Nanobody design against a Xanthomonadaceae SmpA/OmlA domain-containing lipoprotein

The target was the lipoprotein SmpA/OmlA domain-containing protein from Xanthomonadaceae.

Target sequence: MHIRILQIFFLVTLTSYSSSAVSSPLLSSLAAELRAMRALPMATPTNARCPSDTAPLIGLSQNQLQVALGKPDFINKSDRSWTYFFTSPVPPHQFGGGYPELSFAIGTTKRVVNVTCHYSR

Starting nanobody, numbered sequentially along the chain: QVKLQESGGGLVQPGESLTLSCAVSVRTFSTYAMGWYRQAPGKQREMVASILSDGRTFYLDSVKGRFTVSRDNTKNTVKLQMNSLKPEDTAIYYCNAFRFVDFTELDYWGQGTQVTVSS

Here is the predicted structure of the unmutated complex.
Amino acid sequence: MHIRILQIFFLVTLTSYSSSAVSSPLLSSLAAELRAMRALPMATPTNARCPSDTAPLIGLSQNQLQVALGKPDFINKSDRSWTYFFTSPVPPHQFGGGYPELSFAIGTTKRVVNVTCHYSR
Amino acid sequence: QVKLQESGGGLVQPGESLTLSCAVSVRTFSTYAMGWYRQAPGKQREMVASILSDGRTFYLDSVKGRFTVSRDNTKNTVKLQMNSLKPEDTAIYYCNAFRFVDFTELDYWGQGTQVTVSS
């Protein structure tokens, strides 16, 4: 077994894993919801809720998140998390507001290792 | 081959009502988010109303209470009931179907239907 065979097998394995992680119906639903709310004027009232189960989002790649949800509203570099505000556009200095904040902890492999959702205060 | 066909536009007087309808030829229509957008001359296209696959709705504030979006997953249609129409509602109204799958945005648009509310 030579290096070229190992490289092909490695690439196929990565592609297969990535494809499996992309088939999350929850990510599809979140993408549609966020797109609809982001199309509203700034500070338009919404009634979004945190998802009841975030486990299906574990293992998504950082690239999948960006393609589906766009640019995160906040990046915390100390814990490597991306946060999305599930509401209409928010003024840059606004803090709180009661809308869902969905946070993705990105591991060293650039994949989601944890997801939390809480309502902003 | 996906097609979205809007109907129900026209010329009306202020205070009158119109119902827009959009017939959608997609497999798995129930998995798509549906929306109504409008564009007036010289303005950017704006979202007016949206209805998600789970039935949740979002509205532009200026149309809340006057417009109602609904969907029928058995007929593959989405409707916009527009009541108490005002001249500022004059625009081309577009139907949109959106779904995100596997790194791909499936984002389909109709040709639009004109709504004119006389001033």
């Amino acid at each position: 077994m030579h290096i070229r065979i190992l490289q092909i097998f490695f690439l196929v394995t990565l592609t297969s894993y990535s494809s499996s992680a992309v088939s999350s119906p929850l990510l599809s639903s979140l993408a549609a919801e966020l797109r609809a709310m982001r199309a509203l004027p700034m500070a338009t009232p919404t009634n979004a809720r945190c998802p009841s189960d975030t486990a299906p989002l574990i293992g998504l790649s950082q690239n999948q998140l960006q393609v589906a949800l766009g640019k995160p509203d906040f990046i915390n570099k100390s814990d490597r998390s991306w946060t999305y505000f599930f509401t209409s556009p928010v003024p840059p200095h606004q803090f709180g507001g009661g809308y869902p904040e969905l946070s993705f902890a990105i591991g060293t492999t650039k994949r989601v290792v944890n997801v939390t959702c809480h309502y902003s205060r | 081959q996906v097609k979205l066909q809007e109907s129900g536009g026209g010329l009306v007087q202020p205070g009158e009502s119109l119902t827009l309808s959009c017939a959608v030829s997609v497999r798995t229509f129930s998995t798509y988010a549906m929306g109504w957008y409008r564009q007036a001359p010289g303005k950017q296209r704006e979202m007016v109303a949206s209805i998600l696959s789970d039935g949740r709705t979002f509205y532009l504030d200026s149309v809340k209470g006057r417009f109602t979006v609904s969907r029928d997953n058995t007929k593959n249609t989405v409707k916009l009931q527009m009541n108490s129409l005002k001249p500022e509602d004059t625009a081309i109204y577009y139907c949109n179907a959106f779904r995100f799958v596997d790194f791909t945005e499936l984002d389909y648009w109709g040709q639009g239907t004109q709504v004119t509310v006389s001033s």

All structures and binding outcomes here were computed predictions, not measurements.

The Phe58Met (CDR2) and Phe98Gln (CDR3) variant was predicted to bind less avidly than the starting nanobody, which remained the working design. Phe58 had rested against the target's Ala36 and Met37, and Phe98 against its Ala32 and Arg35. The variant docked elsewhere, with Met58 on target Phe74 and Phe85 and Gln98 hydrogen-bonded to the backbone of target Ile75. One or both rings may have anchored the original pose.

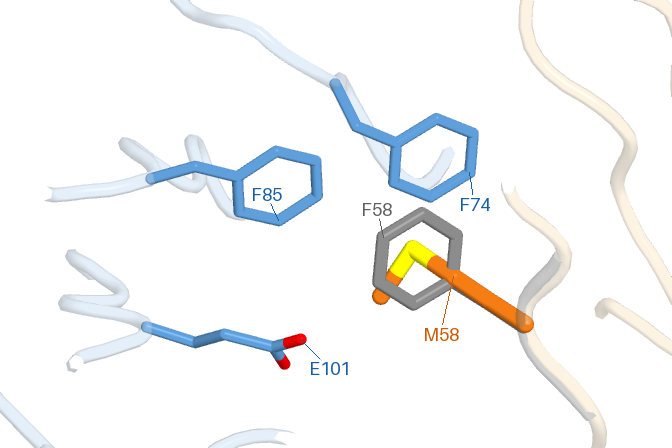
Phe58Met near target Phe74, Phe85 and Glu101, with the old binder overlaid on the new pose (old side chain gray, new orange, target blue). Dashes in these pictures mark polar contacts in a single prediction; some don't hold up in repeat predictions, and the text doesn't count them.

In the model, Asp102Gly and Glu105Ala, both in CDR3, made the binder stickier toward the target. The two acids had only grazed target Val22 and Val67. Gly102 formed a backbone hydrogen bond to target Gln64, Ala105 made no stable contact, and the binder's Phe98 gained contact with target Ala31. Shedding unpaired charges near nonpolar surface may have helped, as may glycine's flexibility. This became the working design.

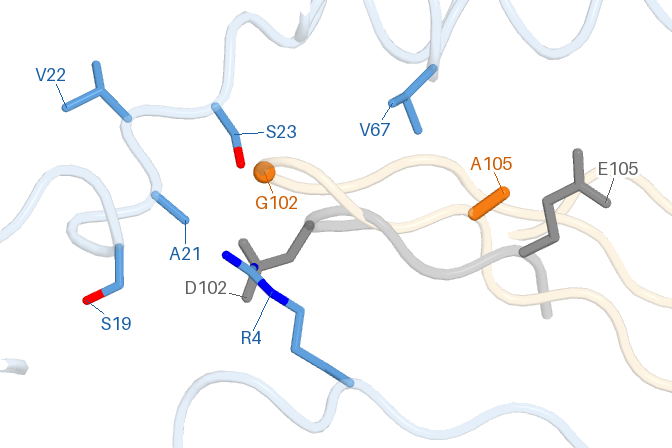
Asp102Gly and Glu105Ala near target Ala21, Val22, Ser23 and Val67.

Phe100Ala with Asp107Thr in CDR3 was predicted to reduce affinity sharply relative to the working design. Phe100 had nestled among target Leu27, Ser28, Ala31, Val67 and Ala68, with a backbone hydrogen bond to Ser28, while Asp107 had formed a salt bridge with target Arg35. No reliable pose emerged, plausibly because a large hydrophobic anchor and a charge pair disappeared together.

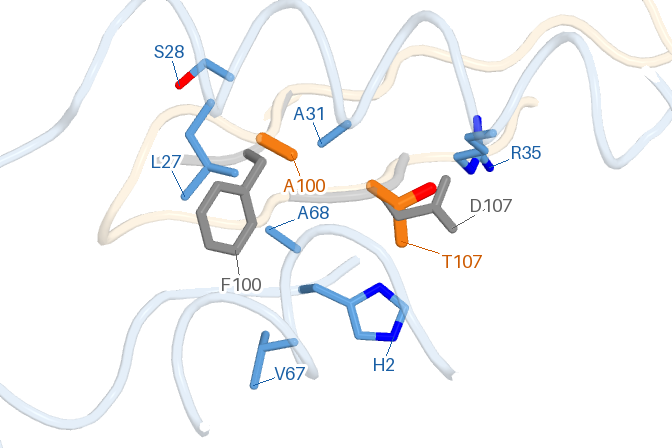
Phe100Ala and Asp107Thr, overlaid on the earlier pose near target Leu27, Ala31, Arg35 and Val67.

The Ser50Trp (CDR2) and Asn96Asp (CDR3) variant was expected to bind less avidly than the working design. Ser50 had only brushed target Ala36, whereas Trp50 pressed against it and hydrogen-bonded to the backbone of target Ala32. Asp96 turned a hydrogen bond with target Arg35 into a salt bridge. These apparent gains did not explain the result, although the bulky indole may have been hard to accommodate.

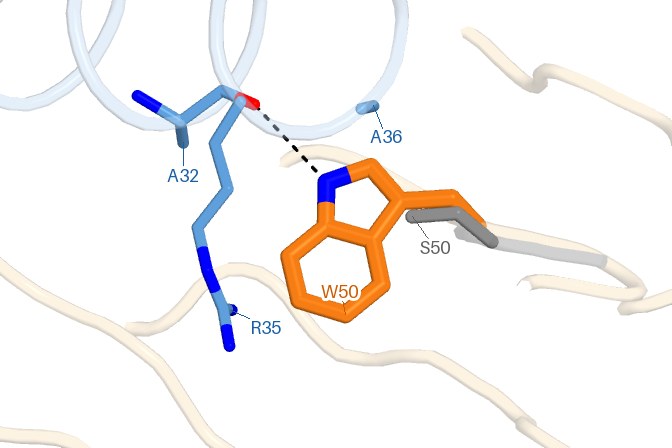
Ser50Trp near target Ala32, Arg35 and Ala36.

Phe98Leu and Gly102Glu, both in CDR3, left the modelled binder far less sticky than the working design. Phe98 had covered target Ala31, Ala32 and Arg35, but leucine reached only Arg35. Glu102 lost the backbone bond to target Gln64. The binder's Asn96 also let go of Arg35, and its Phe100 lost contact with target Leu27, suggesting that the changes had unsettled the wider loop.

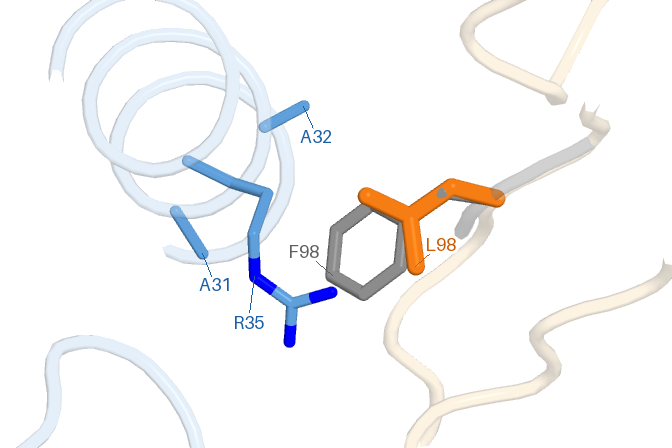
Phe98Leu near target Ala31, Ala32 and Arg35.

Compared with the working design, Phe103Gln with Asp107Glu in CDR3 was predicted to enhance affinity. Gln103 lay against target Gln64 as the phenylalanine had, Glu107 kept the salt bridge to target Arg35, and the binder's Arg56 added packing against target Glu33. An amide may have suited the polar Gln64 better, or the longer acid may have reached Arg35 more easily. Both mutations were carried forward.

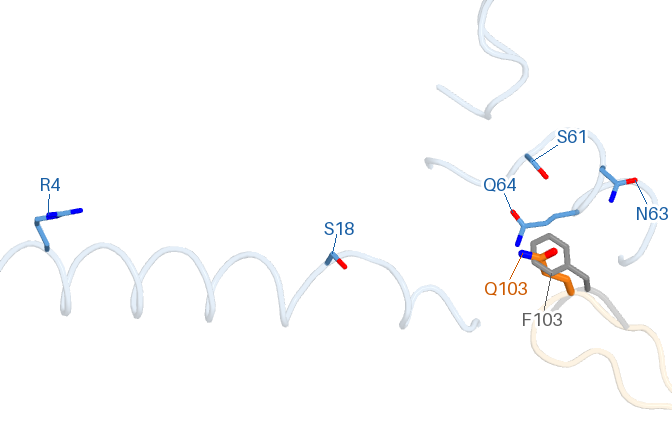
Phe103Gln near target Ser61, Asn63 and Gln64.

The Phe58Trp (CDR2) and Glu107Lys (CDR3) variant was predicted to bind far less avidly than the working design. It could not be placed with confidence. Lysine put a positive charge where an acid had paired with target Arg35, so repulsion was a plausible cause. Tryptophan may also have been too large for the spot on target Ala36 and Met37.

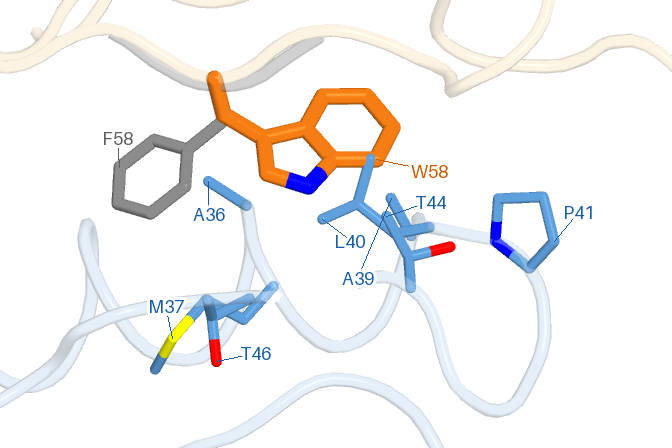
Phe58Trp, overlaid on the earlier pose near target Ala36, Met37, Leu40 and Pro41.

In the prediction, Ser50Lys (CDR2) and Phe100His (CDR3) rendered the binder much less sticky than the working design. Its pose was uncertain. Histidine offered a smaller, more polar ring to the largely nonpolar patch around target Leu27 and Val67. Lysine brought a long, charged side chain beside target Ala36 and close to the positive Arg35. Either could have been responsible.

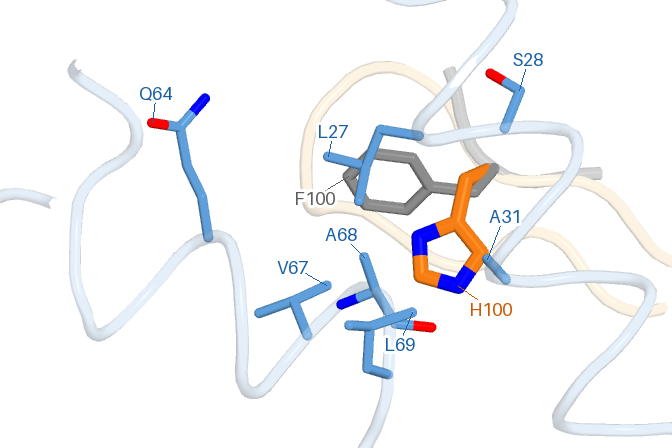
Phe100His, overlaid on the earlier pose near target Leu27, Ala31, Val67 and Ala68.

Ala33Glu (CDR1) with Tyr59Arg (CDR2) was predicted to reduce affinity greatly against the working design. The original residues had made only glancing contact with target Ala32 and Leu40, respectively, yet no dependable complex was found. Both mutations introduced charge beside nonpolar residues, and the new glutamate may also have been repelled by the target's nearby Glu33.

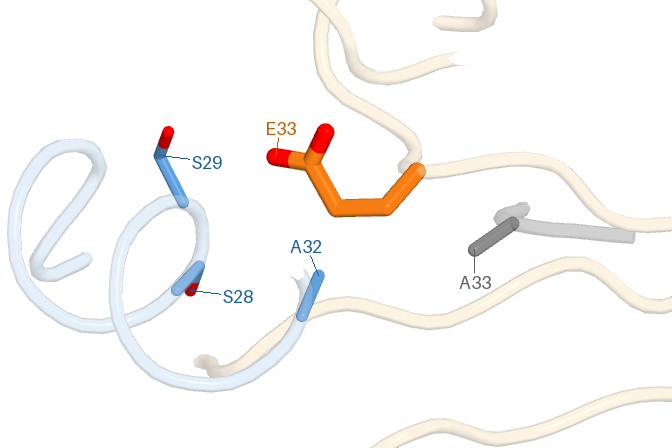
The binder's Ala33Glu near target Ser28, Ser29 and Ala32.

The Tyr59Ile (CDR2) and Asn96Asp (CDR3) variant was expected to bind more avidly than the working design, and replaced it. Ile59 only skimmed target Leu40, as tyrosine had, while Asp96 again traded a hydrogen bond for a salt bridge with target Arg35. The binder's Arg56 lost its packing on target Glu33 but kept their salt bridge. A second acid on Arg35 was the likeliest benefit, which would implicate Trp50 in the earlier Asn96Asp variant, though neither mutation was tested alone.

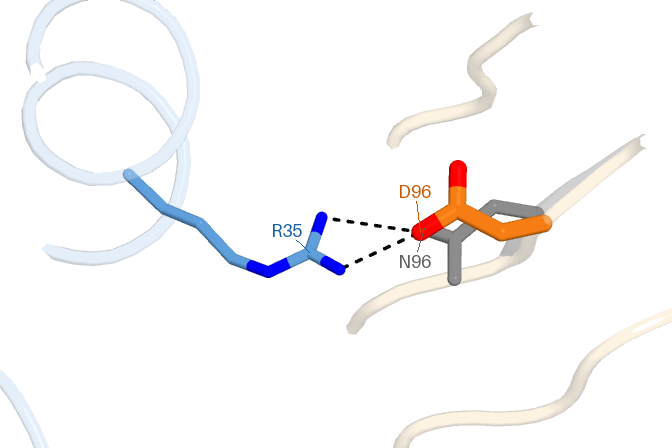
Asn96Asp beside target Arg35.

As modelled, Leu52Met (CDR2) and Thr104Asn (CDR3) made the binder far less sticky than the working design. Met52 sat on target Ala32 and Glu33 just as leucine had, Asn104 lost a faint contact with target Val67, and the binder's Phe58 gained contact with Glu33. Such modest differences did not account for so large a drop.

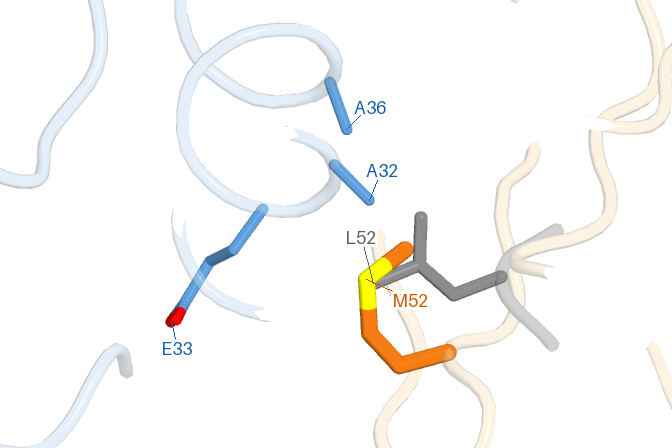
Leu52Met near target Ala32, Glu33 and Ala36.

Relative to the working design, Ser50Phe (CDR2) with Phe98Ala (CDR3) was predicted to lower affinity severely. No convincing pose was obtained. Alanine removed the ring spanning target Ala31, Ala32 and Arg35, while phenylalanine added bulk beside target Ala36. Both echoed earlier losses involving a smaller residue at binder position 98 or a larger one at 50.

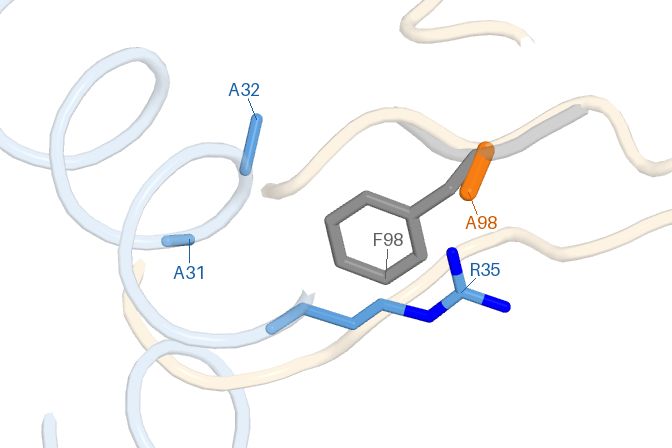
Phe98Ala, overlaid on the earlier pose near target Ala31, Ala32 and Arg35.

The Ser50Gly (CDR2) and Asp96Glu (CDR3) variant was predicted to bind less avidly than the working design. Gly50 gave up the light touch on target Ala36, and although Glu96 still paired with target Arg35, the pose shifted. The longer acid may have displaced the binder, or glycine may have loosened its backbone.

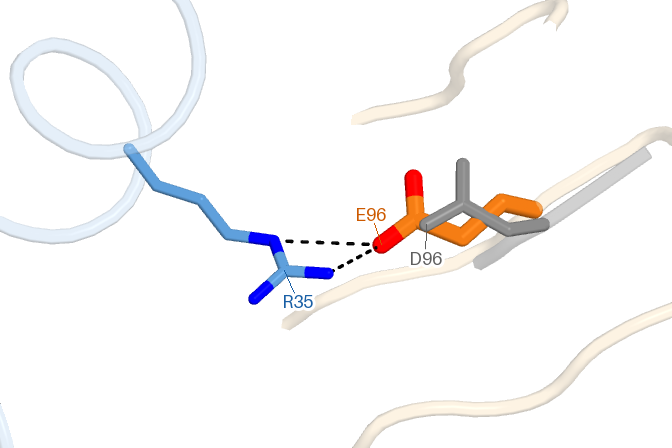
Asp96Glu beside target Arg35.

Arg56Leu (CDR2) and Phe100Val (CDR3) rendered the modelled binder much less sticky than the working design. The salt bridge from Arg56 to target Glu33 disappeared and the binder docked differently, with Leu56 on target Ser23, Ser24 and Leu27 and Val100 on target Ile58 and Val113. Valine was probably too small to fill the site that phenylalanine had occupied.

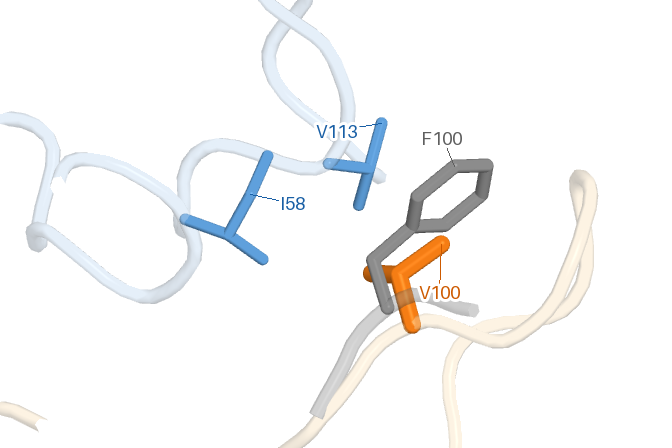
Phe100Val near target Ile58 and Val113, with the old binder overlaid on the new pose.

Leu52Tyr with Arg56Val in CDR2 was predicted to cut affinity steeply compared with the working design. The variant had no trustworthy pose. Valine could not pair with target Glu33 as arginine had, and tyrosine may have crowded the space over target Ala32 and Glu33 where leucine had fitted.

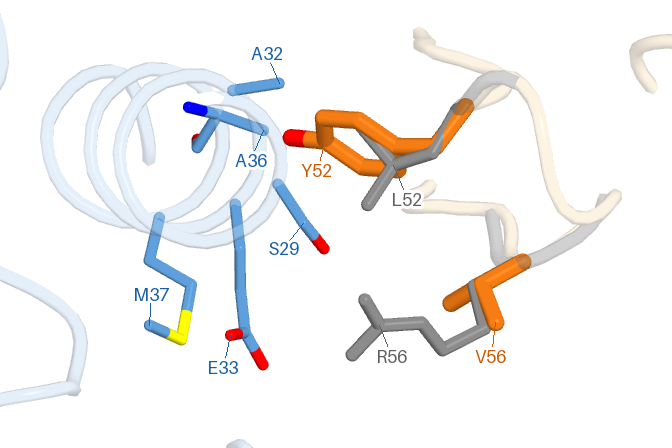
Leu52Tyr and Arg56Val, overlaid on the earlier pose near target Ala32, Glu33 and Ala36.

The Arg56Leu and Phe58Leu variant, also in CDR2, was expected to bind far less avidly than the working design. Its placement was unresolved. It lacked both the positive partner for target Glu33 and the ring on target Ala36 and Met37, so hydrophobic side chains alone appeared insufficient here.

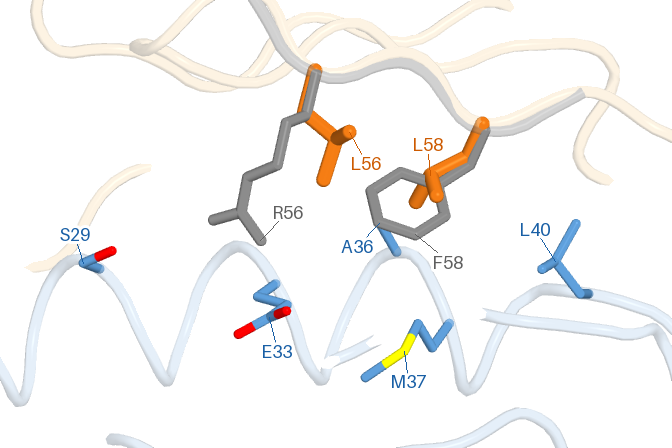
Arg56Leu and Phe58Leu, overlaid on the earlier pose near target Glu33, Ala36 and Met37.

The best design overall carried Tyr59Ile, Asn96Asp, Asp102Gly, Phe103Gln, Glu105Ala and Asp107Glu. It had a confidently modelled interface and was predicted to bind far better than the starting nanobody.

Final sequence: QVKLQESGGGLVQPGESLTLSCAVSVRTFSTYAMGWYRQAPGKQREMVASILSDGRTFILDSVKGRFTVSRDNTKNTVKLQMNSLKPEDTAIYYCDAFRFVGQTALEYWGQGTQVTVSS

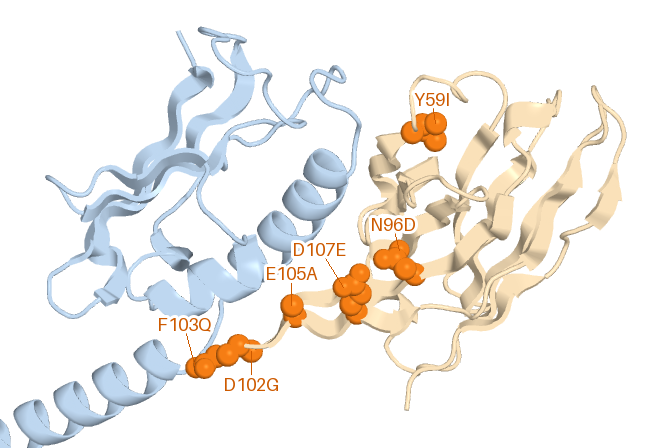
The final complex, with the target pale blue, the binder pale orange and side chains that differ from the start as orange spheres.

The predictions favored a binder that covered the target's alanine-rich helical face with hydrophobic side chains and matched its charges. Binder Phe100 occupied the patch around target Leu27, Ala31, Val67 and Ala68, Phe98 spanned target Ala31, Ala32 and Arg35, and Phe58 covered target Ala36 and Met37. Binder Leu52 lay on target Ala32 and Glu33, while the unvaried framework residues Met47 and Leu60 extended the contact to target Leu40 and Pro41. Binder Asp96 and Glu107 paired with target Arg35, and binder Arg56 with target Glu33. At the edge, the models favored Gly102 and Gln103 beside target Gln64, along with uncharged residues at binder positions 59 and 105.

The predictions disfavored replacing any of the three anchoring phenylalanines, removing or reversing the paired charges, exchanging the binder's Ser50 or Leu52, and adding charge beside nonpolar surface. Because mutations always came in pairs, these preferences were inferences, best supported where several variants agreed.